The target is a DUF4177 domain-containing protein from Desulfobulbaceae.

Target sequence: MTPQPYHPAEFRDLLIPSELDWVRDKSMVVKTDSFAGGVLYFSGRVEVNSLTDYFITSMRNSGWKLVGSVKYRDVLMAFNKPYKTATIVISEAEMGRRANVSIYITEEIAKEKGSQLEDATPQPRPFSF

Starting minibinder: SEEERIRVNVAFLASDLVKRPGLEKPTLTYGGKSTIVPFPEDPTEDEIAENLTEGVQWLKENQ

Folding the sequences together gives this model.
Amino acid sequence: MTPQPYHPAEFRDLLIPSELDWVRDKSMVVKTDSFAGGVLYFSGRVEVNSLTDYFITSMRNSGWKLVGSVKYRDVLMAFNKPYKTATIVISEAEMGRRANVSIYITEEIAKEKGSQLEDATPQPRPFSF
Amino acid sequence: SEEERIRVNVAFLASDLVKRPGLEKPTLTYGGKSTIVPFPEDPTEDEIAENLTEGVQWLKENQ
Repeated sequence: MTPQPYHPAEFRDLLIPSELDWVRDKSMVVKTDSFAGGVLYFSGRVEVNSLTDYFITSMRNSGWKLVGSVKYRDVLMAFNKPYKTATIVISEAEMGRRANVSIYITEEIAKEKGSQLEDATPQPRPFSF
Repeated sequence: SEEERIRVNVAFLASDLVKRPGLEKPTLTYGGKSTIVPFPEDPTEDEIAENLTEGVQWLKENQ
């Protein structure tokens, strides 16, 4: 069984590695018709350097541009792409055996122009099983 | 602390939201639960932050 990376909530341009668990009870999202933004928290048994290399590669593959980074005690990486920004902060925990990740993300949601509406997208599917 | 984390996160979101015209039907999600947080017309950043903070407290109490 091979765990797969996942997207947190509606942020499809973020691909979180399976080693990180999404900490939903600490995470916050605000959405309007034209905007979605959030502060997302993750934690897992993975080394900071491995996560740093992962996010540099995965964000680039998703079309993000790294626009700045700082490596002091924590790793901070800032990315942007058209109409979107993301800042990823990676902290060491448990003497390096775990990492905590914070992602600050904003995106503009393009609204369809014009008065005609497409048919409704498929509704969320009920659980199988 | 959780309270300090909420304050910082609300401040981050409010600082971006205040730049956006026409905040329509804002939905706040915290801890996997959601509510609508109304804002007055042309809200200040502080008004956005206050209302988001109230929304977070409501969601915590109505688990």

All structures and outcomes here come from computation, not experiment.

The first mutant is N9->S, in the binder's first helix, where N9 lies against the target's M28, V39 and Y41 and hydrogen-bonds to Y41. Predicted affinity is improved. Serine keeps the contacts with M28 and V39 but leaves Y41, so that hydrogen bond seems dispensable, and a smaller side chain may let the helix sit more comfortably on the target's strands. This mutant becomes the parent sequence.

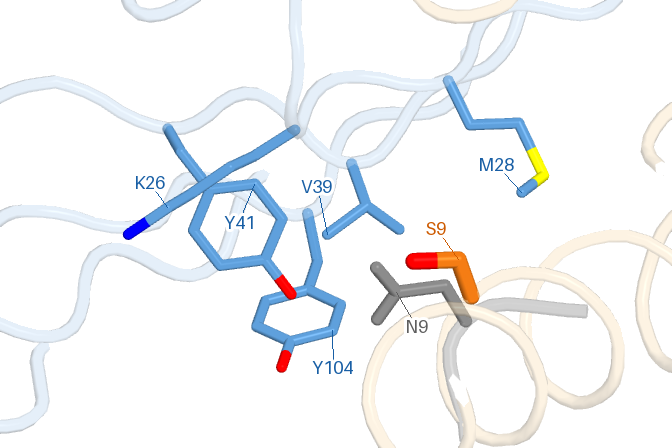
N9->S with target K26, M28, V39, Y41 and Y104, showing the old side chain in gray, the new one in orange and target residues in blue. Throughout, dashed lines are the polar contacts of just the one model drawn; the text goes by what most predictions agree on, which may be fewer bonds.

L28->D and T29->Y come together in the binder's first strand. L28 touches the target's M28, and T29 pairs backbone to backbone with the target's V29. The predicted verdict is a severely impaired binder. No reliable bound arrangement emerges, so there are no new contacts to read. A charge in place of a hydrophobic strand residue could disrupt the fold or the pairing, but the tyrosine may share the blame.

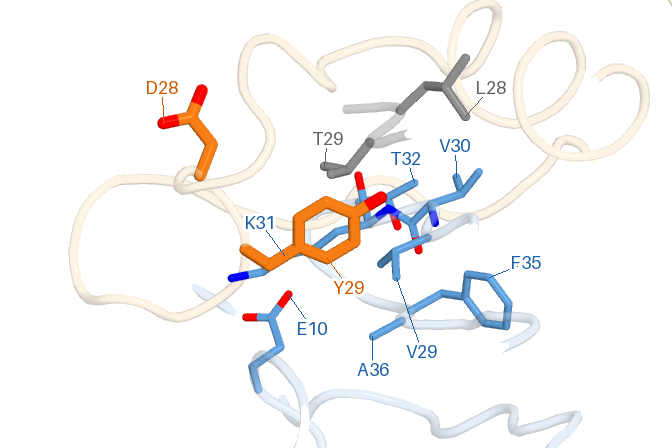
L28->D and T29->Y, laid onto the earlier design's pose, with target residues including V29, V30, K31 and T32.

The next mutant combines R20->E and E54->K. R20, in a binder loop, rests on the target's F35 and forms a salt bridge with its E108, while E54, in the second helix, has no lasting target contact. Predicted affinity stands about level with that of the parent sequence. E20 still touches F35 but now brings a like charge near E108, and K54 stays clear of the target. Either both mutations matter little or they offset each other.

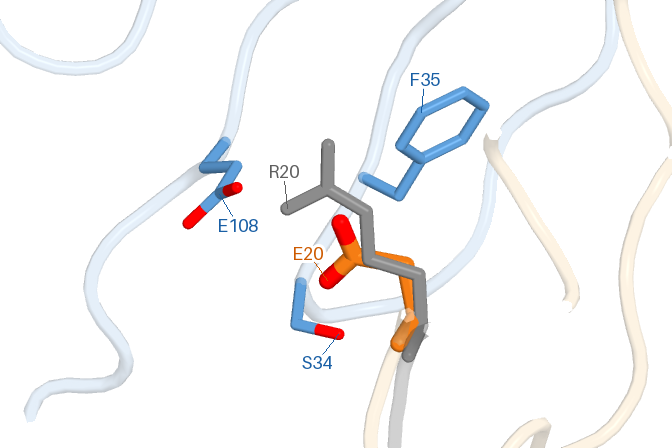
R20->E with target S34, F35 and E108.

W58->F alters a second-helix residue that makes no consistent contact with the target. The result is expected to bind about as tightly as the parent sequence. Phenylalanine finds no stable contact either, and the smaller ring apparently serves well enough.

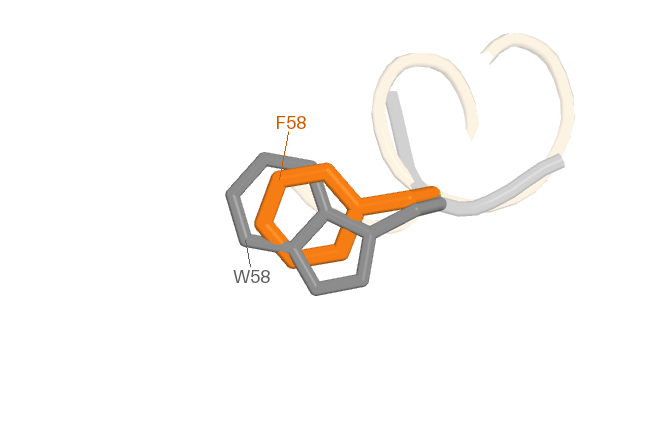
W58->F, with no target residue close enough to be drawn.

E54->K is now tested alone, replacing a glutamate that does not engage the target. By the model's reckoning, this mutant is about as good a binder as the parent sequence. The lysine gains no lasting partner. Elsewhere, binder R5 is no longer near the like charge of target K26, and binder L52 loses touch with target V30, with no evident net effect.

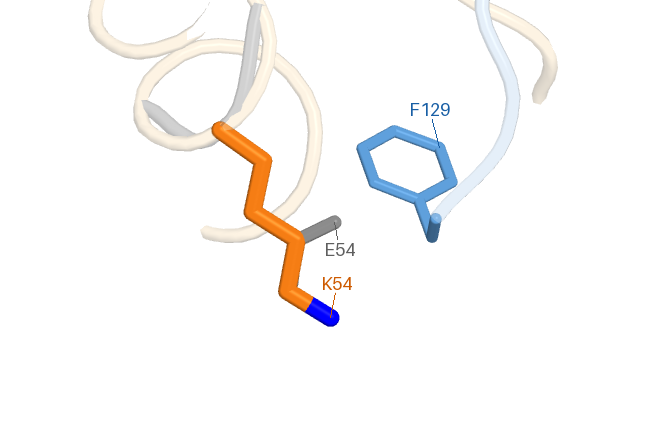
E54->K, with the old binder laid onto the new pose and target F129 drawn.

R20->E on its own replaces the arginine that meets the target's F35 and E108. Predicted affinity is essentially unaltered. Glutamate keeps the F35 contact and sits close to E108 without an apparent penalty. The salt bridge therefore seems to contribute little, perhaps because water screens charges at this loop.

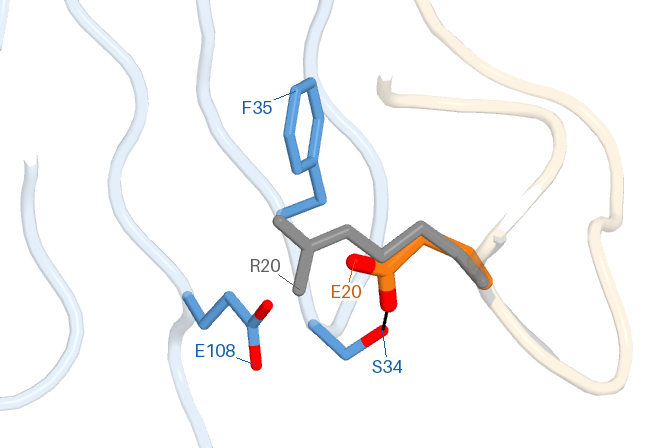
R20->E, with the old binder laid onto the new pose and target S34, F35 and E108 drawn.

E41->K reverses the charge of a binder loop residue with no regular target partner. The computed verdict is an equivalent binder. K41 also stays off the target. Binder T35 gains a hydrogen bond to the backbone of target R125, and binder P38 and N51 reach target F129, but these contacts with the target's C-terminal tail bring no clear benefit.

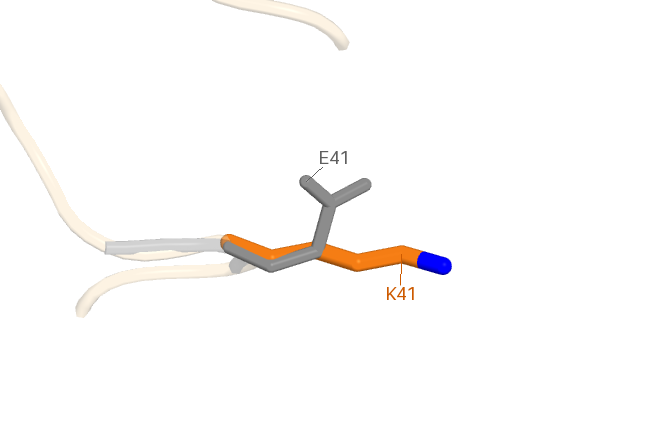
E41->K, with the old binder laid onto the new pose and no target residue near enough to be drawn.

F12->I changes a first-helix residue whose ring spans the target's V39, Y104, I105 and T106. Modelled affinity falls below that of the parent sequence. Isoleucine retains V39 and Y104 but no longer reaches I105 or T106. Hydrophobicity alone seems insufficient here, as the shorter, branched side chain covers less of the sheet than a flat ring does.

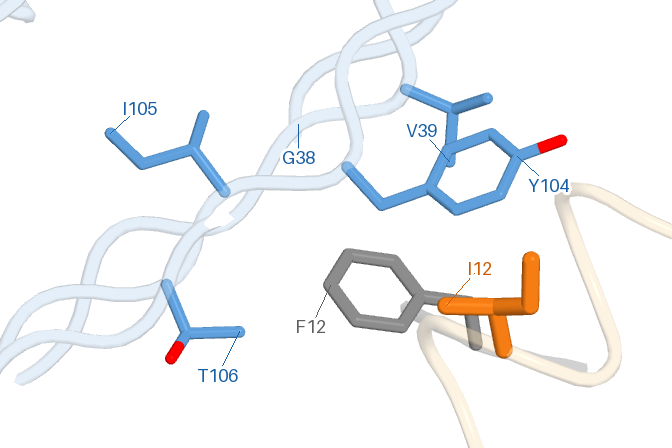
F12->I with target G38, V39, Y104, I105 and T106.

D16->N is paired with E54->K. D16, in the first helix, lies against the target's F35 and T106, whereas E54 has no steady partner. This mutant is predicted to bind more tightly than the parent sequence. N16 touches the same residues as the aspartate, and K54 remains unengaged. Since E54->K alone changed little, D16->N is the likelier cause, although it is not tested alone. A neutral amide should be easier than a carboxylate to shield from water beside an aromatic ring. Both mutations enter the parent sequence.

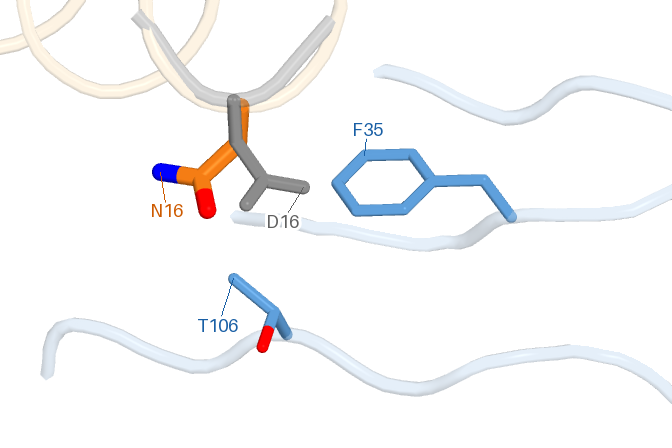
D16->N, with the old binder laid onto the new pose and target F35 and T106 drawn.

N16->Q lengthens the amide that now touches the target's F35 and T106. The model rates it about as good a binder as the parent sequence. Glutamine keeps both contacts, while binder L13 trades target V30 for G38. This fits the idea that neutrality matters more than exact length at position 16.

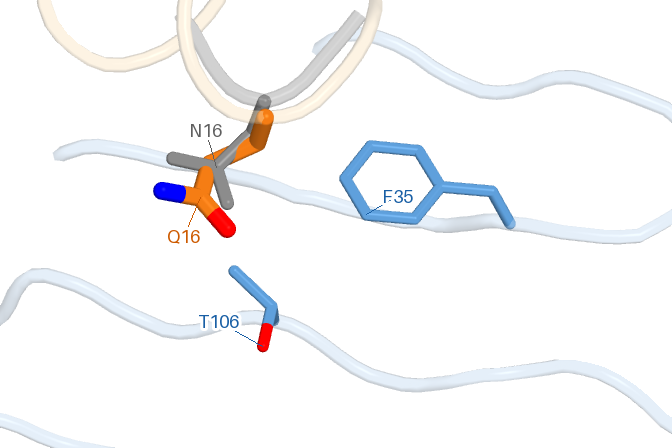
N16->Q with target F35 and T106.

L52->A shortens a second-helix leucine that touches the target's V30. Predicted affinity is compromised. Alanine makes no lasting target contact, and although binder L28 now meets V30, that does not compensate. The leucine's V30 contact also lapsed with E54->K alone, at no cost, so its bulk may matter as much for supporting the binder's own core.

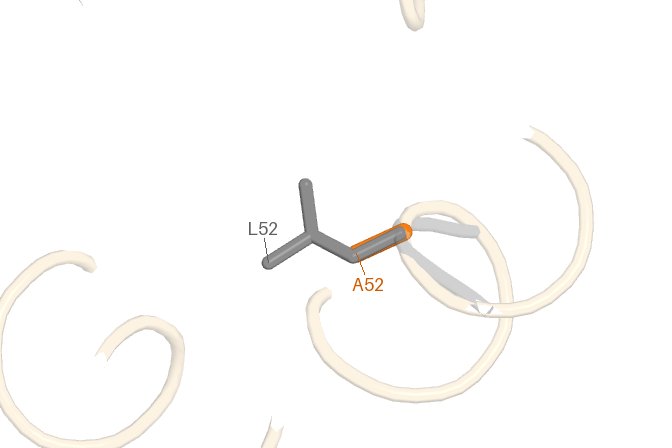
L52->A, with the old binder laid onto the new pose and no target residue within drawing distance.

E24->K acts on a binder loop residue that touches the target's D33, placing like charges together. The predicted verdict is a comparable binder. Lysine only grazes the target's T32 and D33 and forms no salt bridge. Removing the apparent repulsion gains little, probably because this loop is well exposed to water.

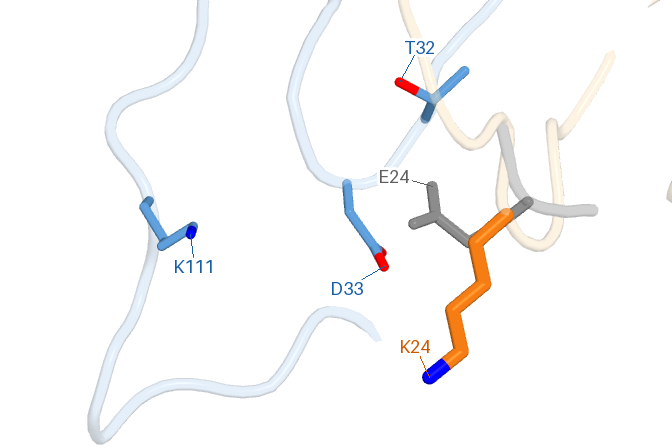
E24->K with target T32, D33 and K111.

V10->F and L23->A are made together. V10, in the first helix, contacts the target's M28, and L23, in a loop, just brushes the target's T32. Computed affinity stands far below that of the parent sequence. F10 still meets M28, A23 settles against T32, binder S9 gains a hydrogen bond to target Y41, and binder L13 loses target V30. These shifts do not explain so large a drop. The ring may crowd the space around M28, or losing the leucine may loosen the binder's fold, but the mutations cannot be separated.

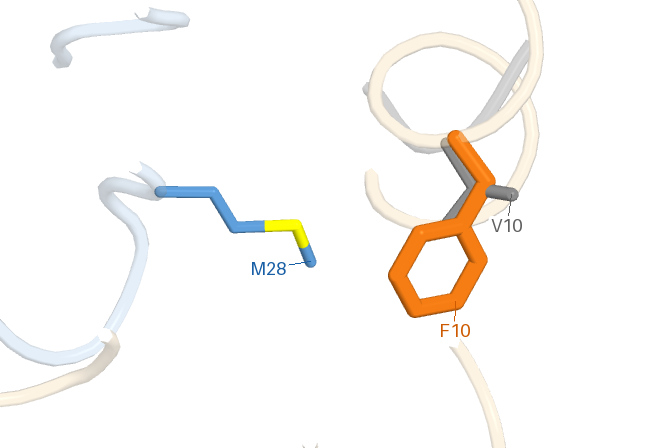
V10->F with target M28.

R20->Q replaces an arginine that, in the current parent sequence, hydrogen-bonds to the backbone of target S34 as well as meeting F35 and E108. The mutant is expected to hold the target about as tightly as its parent. Glutamine keeps only the F35 contact. Positive, negative and neutral side chains have all preserved that contact, which suggests the polar interactions here are optional.

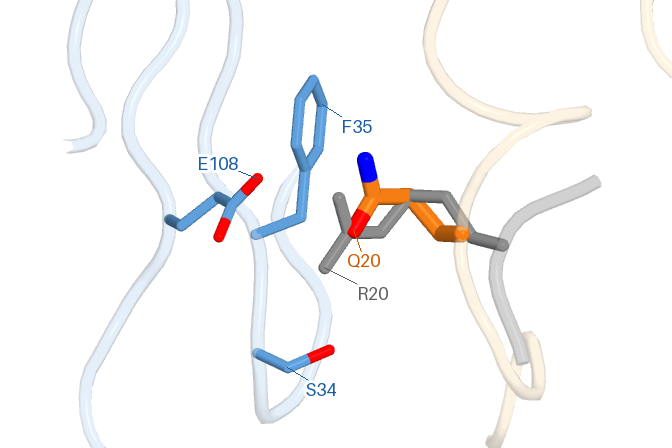
R20->Q with target S34, F35 and E108.

P26->A sits at the start of the binder's first strand, where the proline lightly touches the target's V30, K31 and T32. By the model's reckoning, this is a stronger binder than the parent sequence. Alanine only skims K31 and T32, so direct contact does not account for the gain. Elsewhere, binder L13 reaches target G38 and binder I36 reaches target P124. Removing proline's backbone constraint may let the strand pair more easily with the target. The mutation is carried forward.

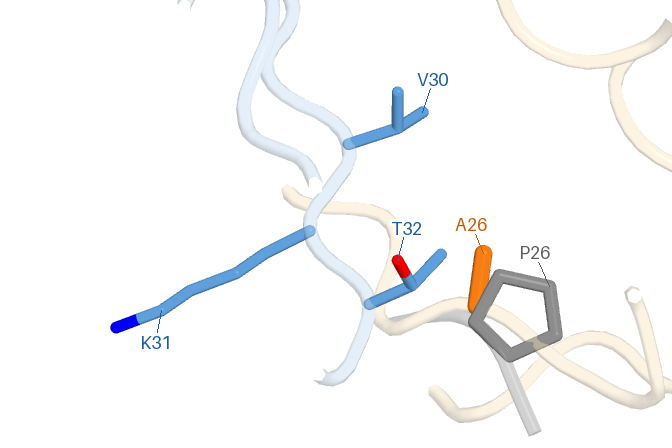
P26->A with target V30, K31 and T32.

L13->K changes the first-helix leucine that nestles among the target's M28, V30, G37 and G38. Predicted affinity is badly compromised. Lysine touches M28, V29, V30 and G38 and hydrogen-bonds to the M28 backbone, but binder N16 loses target T106 and binder L17 loses target V30. Binder V8 newly meets target Y104. Burying a charge in this nonpolar patch probably costs far more than the hydrogen bond returns.

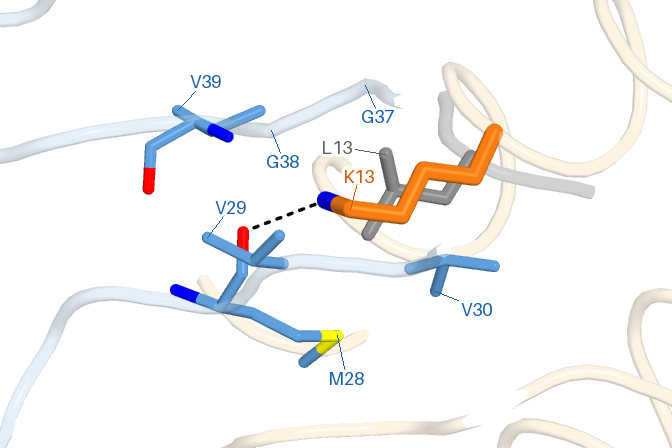
L13->K with target M28, V29, V30, G37, G38 and V39.

The best design overall carries N9->S, D16->N, P26->A and E54->K. It has a confidently modelled interface and is predicted to bind far better than the starting design.

Final sequence: SEEERIRVSVAFLASNLVKRPGLEKATLTYGGKSTIVPFPEDPTEDEIAENLTKGVQWLKENQ

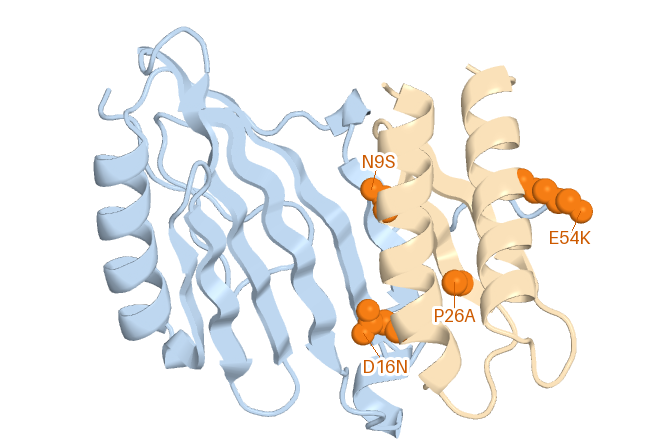
The whole final complex, with the target in pale blue, the binder in pale orange and side chains that differ from the start as orange spheres.

Against this target, the predictions favor a helix laid over the hydrophobic face of its sheet, with a strand pairing alongside. On the binder's helix, they favor a small residue at 9, an aromatic ring at 12 over target V39, Y104 and T106, and leucine at 13 between target M28, V30 and the neighboring glycines. Position 16 appears to prefer a neutral amide beside target F35. Binder V10 and L28, both on target M28, are best kept, though each was changed only alongside another mutation.

Binder T27 and T29 supply the backbone pairing with target K31 and V29, and alanine is preferred to proline just before them. Leucine is favored over alanine at binder position 52, near target V30. The binder's second strand also meets the target's tail, but the value of those contacts is unproven.

The predictions argue against a charge at 13, less bulk at 12 or 52, and the tested double mutations at 10 and 23 or at 28 and 29. Reversing the charge at binder position 20, 24, 41 or 54 alone makes little computed difference, so the fit against the target's nonpolar surface deserves attention first.